The target, a DUF2004 domain-containing protein from Acinetobacter: MKILETEVGILEFNYGWTKPISIDIDFQSFEINLVFEAFDGELVSDQQLNNYKLFKQEQSKYEGSILRLINEYILKESIQNKKFTPTSLVFKRDGSFGLLCDCDWDIDQGVVVILSPNEMVKNQDYFL

The starting binder, a nanobody of 126 residues: QVQLVESGGGLVQAGGSLRLSCAASGRTLSNFLVGWFRQAPGKEREIVGAILMKTNAIYYADSVRGRVTISRDYAQNTVYLQMNSLKPEDTAVYYCAATLKIEGNNFLAPSGYDYWGQGTQVTVSS

The predicted pose of the binder on its target:
């Protein structure tokens, strides 16, 4: 098992550099997977680490943005079965990052709440 | 354009400790990925660990995890490999290596590194 010791904690390689983290959305706590996108044999990049540090610094603000963006999406798409579950916070090599969520309205693809560079909610395939 | 020189090797009894140094000249290591590799007689060069100098992200190979520590000193432009609880199987020539290639690069492989030191011998006697 490949292990990387970093300023943001100990990461394991499992389809990217990963560790468990916690986020709070709408007064609920979720244990989710932090993921720095990487191929096997690739290190986490400086940009990925710095972007996560920025997320942590402003975590409450990002959590508020996530809730706002999901609620706006639900309203815009006229979604009736509104349940969603955060699963992974993914930092890509291109500097973008977003929160993957399972959701009852699209069990096959789920959604991603993209937080950077532009805020939007899309099917996960758009981001991955 | 960076030159790397390892030092600190020698003969040590099993259970002992050594600190290896990789001193760089010609260019600061501040944006480099620096790896420590070793090559035992008749074996291929294998990674021991690696450090991303800018963020202090550090990898250790399973064979040495818990027994080695990699650290950096920006002011001295030097990377260290502290080895503890040494075993006879740690006997090898130890090399430091460096590269600026992070994206699309396999940091585990010697081919992922552009600059190499000449190596320092570590011999662990039982």
């Amino acid at each position: 098992m490949k292990i990387l010791e970093t300023e943001v904690g100990i990461l394991e390689f499992n389809y990217g550099w990963t560790k468990p983290i916690s986020i709070d959305i709408d007064f609920q706590s979720f244990e989710i997977n932090l993921v720095f996108e990487a191929f096997d044999g690739e290190l986490v990049s400086d940009q990925q680490l710095n972007n996560y540090k920025l997320f942590k610094q402003e975590q409450s603000k990002y959590e508020g943005s996530i809730l706002r963006l999901i609620n706006e999406y639900i309203l815009k798409e006229s979604i009736q079965n509104k349940k969603f579950t955060p699963t992974s916070l993914v930092f890509k090599r291109d500097g973008s990052f977003g929160l993957l969520c399972d959701c009852d309205w699209d069990i096959d693809q789920g959604v991603v709440v993209i937080l950077s560079p532009n805020e939007m909610v899309k099917n996960q395939d758009y981001f991955l | 354009q960076v030159q790397l020189v390892e030092s600190g090797g020698g003969l040590v009894q099993a259970g002992g400790s050594l600190r290896l140094s990789c001193a760089a000249s010609g260019r600061t290591l501040s944006n480099f990925l620096v790896g420590w590799f070793r090559q035992a007689p008749g074996k291929e060069r294998e990674i021991v660990g690696a450090i991303l100098m800018k963020t202090n992200a550090i990898y250790y190979a399973d064979s040495v995890r818990g027994r080695v520590t990699i650290s950096r000193d920006y002011a001295q432009n030097t990377v260290y490999l502290q080895m503890n609880s040494l075993k006879p199987e740690d006997t090898a020539v130890y090399y430091c290596a460096a590269t600026l290639k992070i994206e699309g690069n396999n940091f585990l492989a010697p081919s992922g590194y552009d600059y190499w030191g000449q190596g320092t011998q570590v011999t662990v006697s039982s």

The site takes in the target's N-terminal stretch from Met1 to Glu7, Trp17 on a strand, the loop from Gly41 to Ser45, helical Asp46 and Leu49, and Arg93 in a loop. Numbering is sequential along each chain and follows no antibody scheme. All structures and outcomes here come from computation, not experiment. Each variant is made from the best design so far, the incumbent, and compared with it.

Does F107I confer improved recognition of the target? No, predicted recognition worsens sharply. In CDR3, the binder's Phe107 lies against target Trp17, Gly41, Glu42 and Leu43, and shares a backbone hydrogen bond with Gly41. With isoleucine, no reliable pose emerges. The broad aromatic ring probably anchors the loop in a way that a smaller, branched side chain cannot.

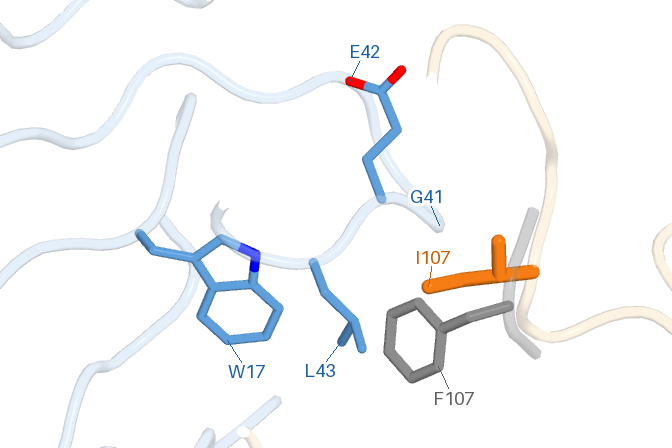
F107I beside target Trp17, Gly41, Glu42 and Leu43, with the old side chain gray, the new one orange and the target's residues blue. Each close-up shows one of several predicted models, with close polar atoms joined by dashes; the text counts only contacts that most of the models share.

Should the E103D variant be considered a downgrade from the incumbent? No, it is a predicted upgrade. Either acid at this CDR3 position forms a salt bridge with target Arg93 while sitting near the like charge of Glu42. The shorter side chain may let the binder settle closer: its Leu52 now meets target Val44, Ile102 meets Ser45, and Thr55 hydrogen-bonds to Asp46. E103D is carried forward.

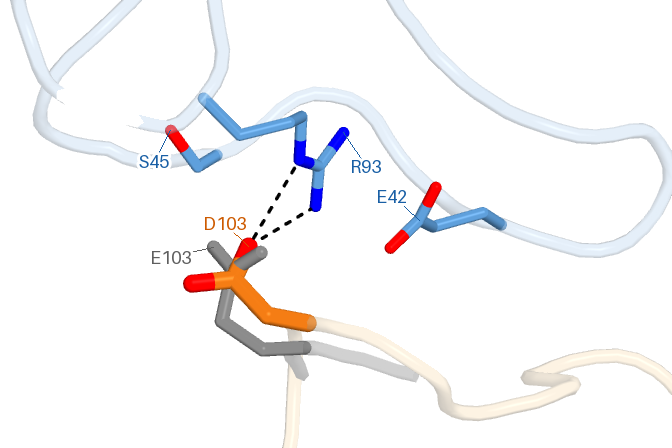
E103D with target Glu42, Ser45 and Arg93.

If N105T were made, would binding suffer? Yes, predicted binding would suffer badly. The binder's Asn105, in CDR3, only grazes target Gly41, Glu42 and Leu43, and threonine grazes the first two. Nearby, binder Ile102 leaves target Ser45 and Asp103 moves away from Glu42. Such light contacts hardly explain the loss; perhaps threonine, branched at its beta carbon, distorts the loop.

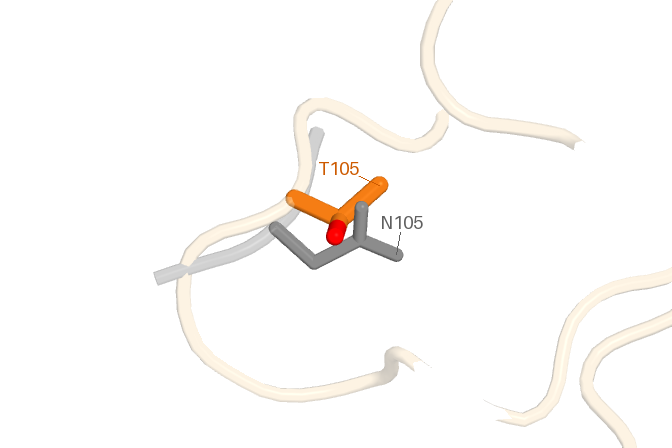
N105T, with no target residue near enough to be drawn.

Does L33I hurt binding? No, it is predicted to help. Both isomers rest against target Leu43 from CDR1, a sensible hydrophobic pairing. Binder Leu108 gains contact with target Gly41, while Leu52 loses Val44 and Thr55 loses its hydrogen bond to Asp46. That mixed exchange offers no clear cause, but L33I joins the incumbent.

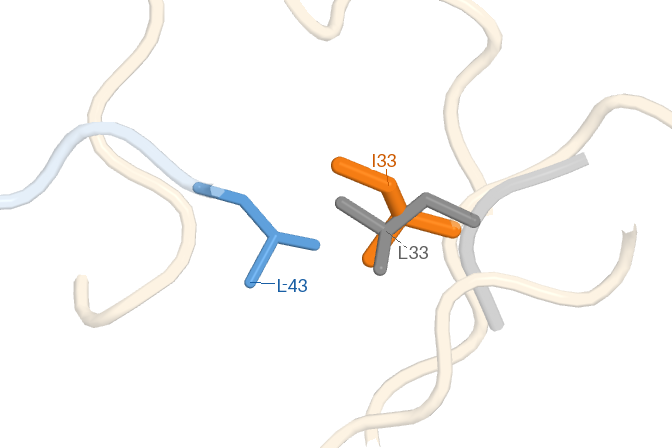
L33I next to target Leu43.

Does the variant with N31D and L52R bind less or more avidly than the incumbent? More avidly, by prediction. Position 31 in CDR1 makes no lasting target contact before or after. In CDR2, Arg52 keeps leucine's contact with target Leu43 and adds a salt bridge to Asp46, although binder Lys54 leaves Asp46 and Ile102 leaves Ser45. Arginine's greasy stem and charged tip seem suited to this spot, but neither replacement is tested alone, so the credit stays with the pair. Both are kept.

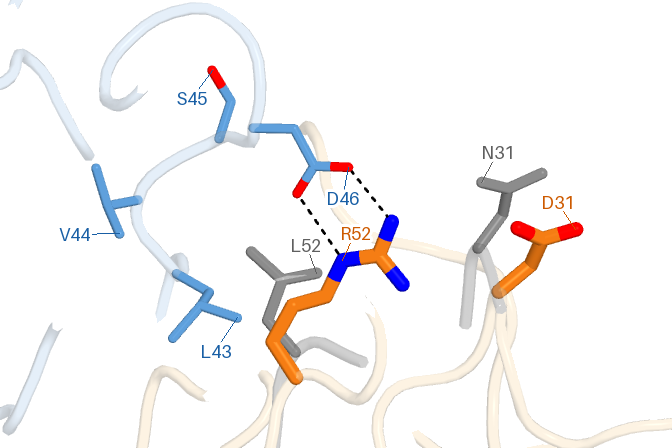
L52R and N31D, with target Leu43, Val44, Ser45 and Asp46.

Does the T55I variant bind more tightly than the incumbent? No, about as tightly in the model. Isoleucine, like threonine, leans on target Asp46 and Leu49 from CDR2. The hydroxyl therefore seems dispensable here, but the extra carbon earns nothing, and Thr55 stays.

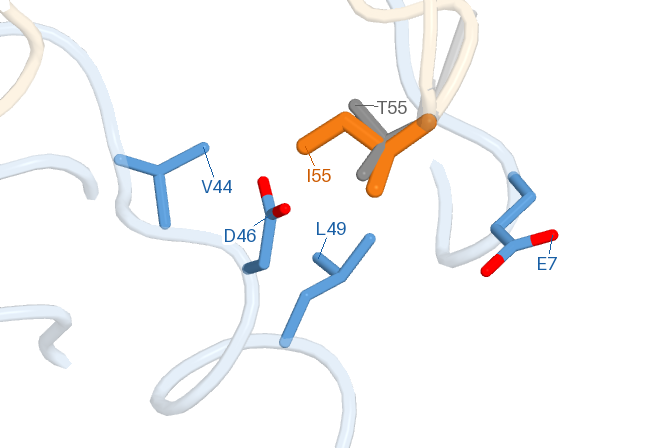
T55I among target Glu7, Val44, Asp46 and Leu49.

Do T55S and G104T together improve recognition? No, computed recognition is far worse. Binder Ser55 merely brushes target Glu7, Asp46 and Leu49, and Thr104 in CDR3 loses the backbone hydrogen bond that glycine makes to target Glu42. Binder Arg52 also parts from target Leu43, Asn106 from Gly41, and Asp103 from the vicinity of Glu42. Lost packing or a strained loop could be responsible; this variant cannot separate them.

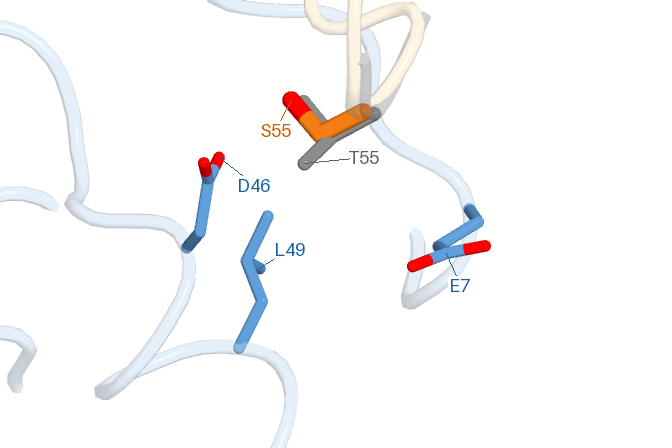
T55S with target Glu7, Asp46 and Leu49.

Is the variant carrying A57M and N106R a downgrade? Yes, a predicted downgrade. In CDR2, Ala57 touches only target Leu4, whereas methionine also reaches Thr6, Leu43 and Val44. In CDR3, Arg106 trades asparagine's contact with target Gly41 for a hydrogen bond to the Asp40 backbone. Binder Lys54 gains a salt bridge to target Asp46, but Thr55 loses that residue and Arg52 loses Leu43. The larger side chains may displace their neighbours, though neither can be blamed alone.

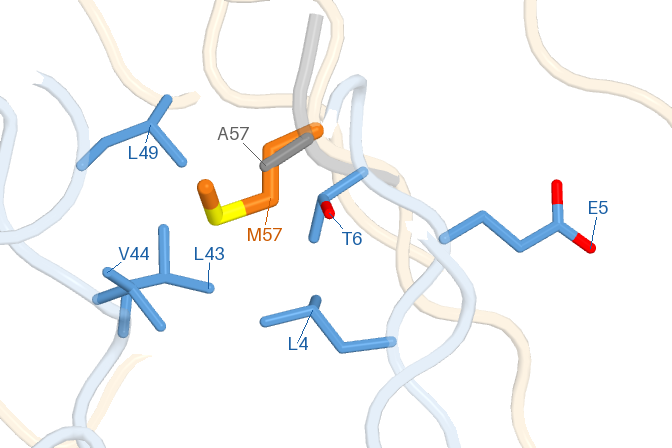
A57M amid target Leu4, Glu5, Thr6, Leu43, Val44 and Leu49.

Would binding suffer with G104I? Yes, the model has it suffering greatly. The backbone hydrogen bond to target Glu42 disappears, and binder Arg52, Asp103 and Asn106 lose the same neighbours as in the variant containing G104T. Threonine and isoleucine both branch at the beta carbon, which plausibly restricts the backbone shape that this bond needs.

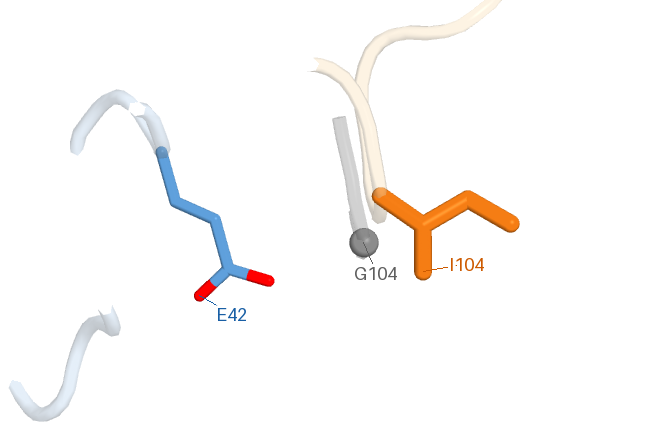
G104I beside target Glu42.

Does A57Y hurt binding? Yes, it hurts predicted binding severely. Tyrosine extends from alanine's partner, target Leu4, to Thr6, Leu43, Val44 and Leu49. As in the methionine variant, binder Lys54 pairs with target Asp46 while Thr55 loses it. Bulk here probably wedges CDR2 out of position, so touching more of the target need not mean fitting it better.

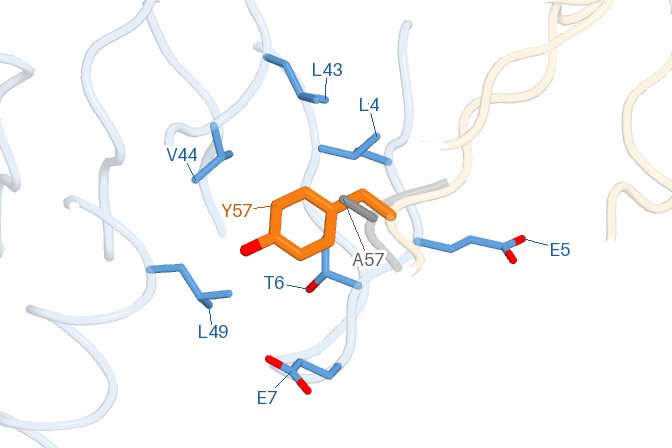
A57Y amid target Leu4, Glu5, Thr6, Glu7, Leu43, Val44 and Leu49.

Does the D103N variant bind less or more avidly? About equally avidly, as computed. The salt bridge to target Arg93 becomes a hydrogen bond, and the like-charge encounter with Glu42 goes away. A weaker attraction and a relieved repulsion may roughly cancel. Asp103 remains.

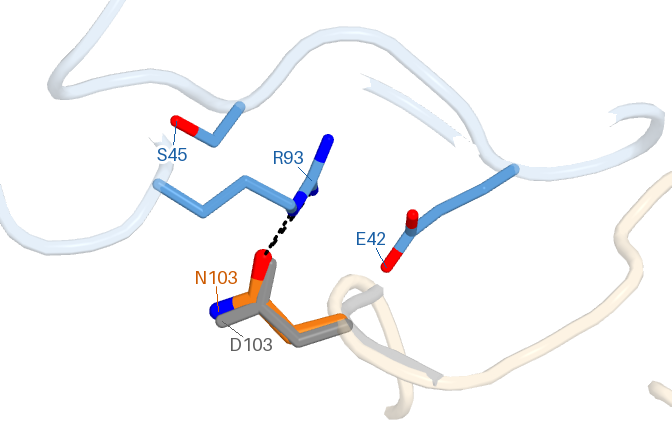
D103N with target Glu42, Ser45 and Arg93.

Does the Y59W variant bind more tightly? No, it is expected to bind less tightly. The binder's Tyr59, in CDR2, lies against target Lys2, whereas tryptophan only skims Lys2, Ile3, Leu4 and Trp17. Framework Asp62 also loses its hydrogen bond to the backbone of target Met1. The larger ring apparently fits poorly along the target's N-terminus.

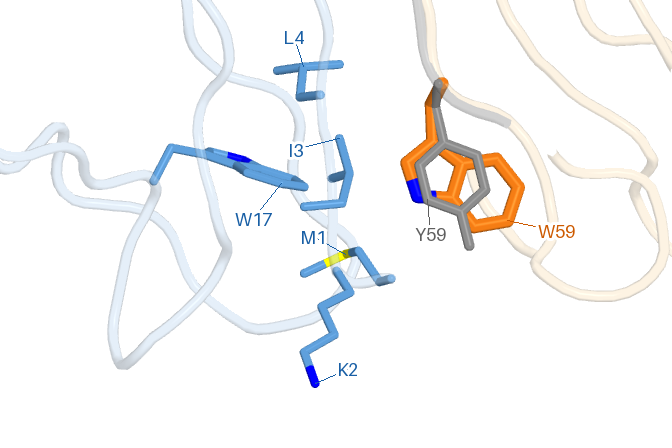
Y59W near target Met1, Lys2, Ile3, Leu4 and Trp17.

Does L108D confer improved recognition? No, modelled recognition worsens. The binder's Leu108, in CDR3, nestles against target Lys2 and Gly41. Aspartate makes a salt bridge with Lys2 but comes close to the negative charge of target Asp40. Binder Arg52 loses target Leu43, Asp62 its bond to Met1, and Asn106 its contact with Gly41. The new ion pair seems too little to repay the repulsion and lost packing.

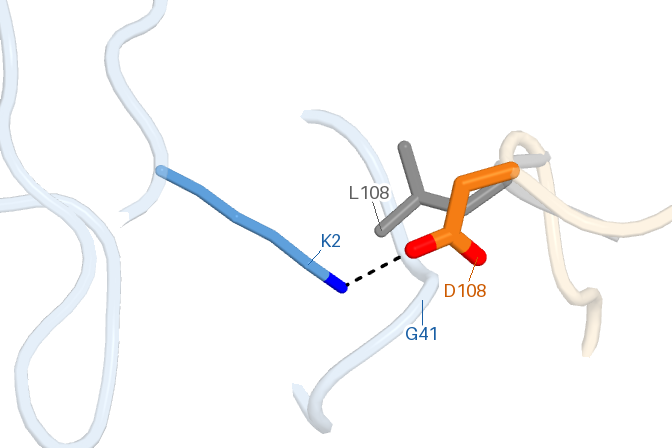
L108D with target Lys2 and Gly41.

Should I58N count as a downgrade? Yes, a steep one in the prediction. The binder's Ile58, in CDR2, pairs backbone to backbone with Glu5 on a target strand; with asparagine, the complex cannot be placed with confidence. Asparagine has the same backbone groups, so the cause is presumably indirect: it favors strand geometry much less than isoleucine does.

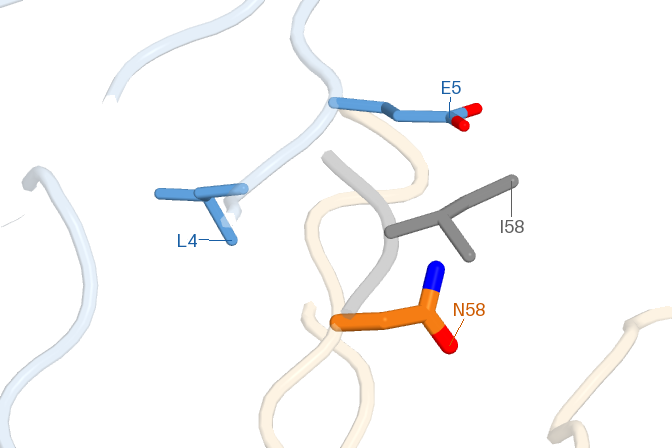
I58N alongside target Leu4 and Glu5.

If G104R were made, would binding suffer? No, it is predicted to hold steady. Arginine preserves the backbone hydrogen bond to target Glu42. Glycine is thus not essential, and since arginine is large but unbranched at the beta carbon, branching looks a likelier problem than size. With no gain, Gly104 stays.

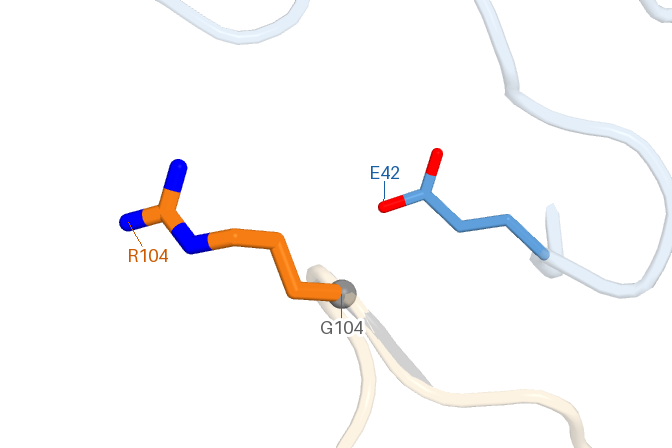
G104R beside target Glu42.

Does I33L hurt binding? No, computed binding is essentially unchanged. The restored leucine has only a glancing contact with target Leu43, but binder Ile102 now reaches that residue and may compensate. Isoleucine's earlier advantage therefore appears to depend on the surrounding sequence. The incumbent keeps Ile33.

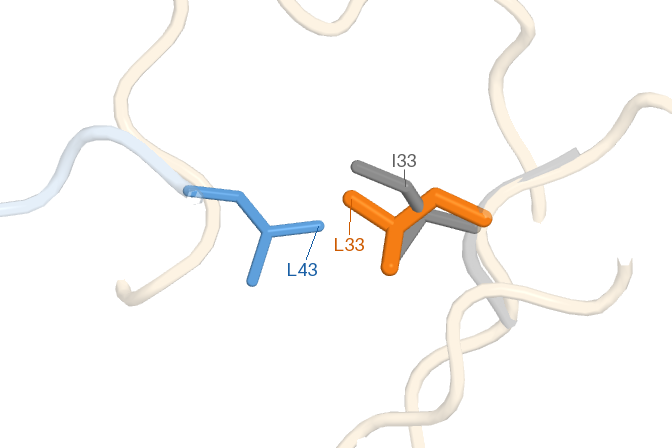
I33L next to target Leu43.

The best design overall carries N31D, L33I, L52R and E103D. It has a confidently modelled interface and is predicted to bind far better than the start.

Its sequence: QVQLVESGGGLVQAGGSLRLSCAASGRTLSDFIVGWFRQAPGKEREIVGAIRMKTNAIYYADSVRGRVTISRDYAQNTVYLQMNSLKPEDTAVYYCAATLKIDGNNFLAPSGYDYWGQGTQVTVSS

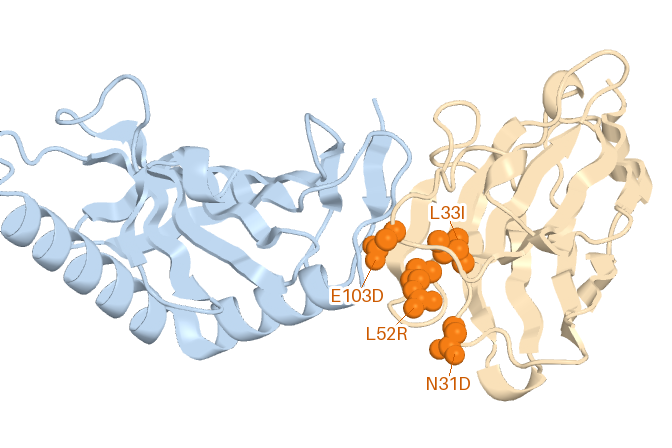
The final complex, with the target pale blue, the binder pale orange and the side chains that differ from the start as orange spheres.

What, then, does this target want from a binder? The predictions favor protecting the backbone hydrogen bonds: binder Phe107, with its aromatic ring, at target Gly41; strand-forming Ile58 at Glu5; and glycine or arginine at 104 facing Glu42. They favor isoleucine or leucine at binder position 33 against target Leu43, threonine or isoleucine at 55 against Asp46 and Leu49, and a short aspartate or asparagine at 103 toward Arg93. Arg52, spanning target Leu43 and Asp46, is favored too, though tested only alongside Asp31. Along the target's N-terminal stretch, they favor a small Ala57 at Leu4, with Tyr59 and Leu108 at Lys2, while framework Tyr60, Asp62 and Arg65 add contacts that no variant tests directly.

The predictions argue against beta branching at binder positions 104 and 105, extra bulk at 57 and 59, an acid at 108, and giving up the ring at 107 or the strand preference at 58. New contacts appear to count for little when they unsettle those already in place.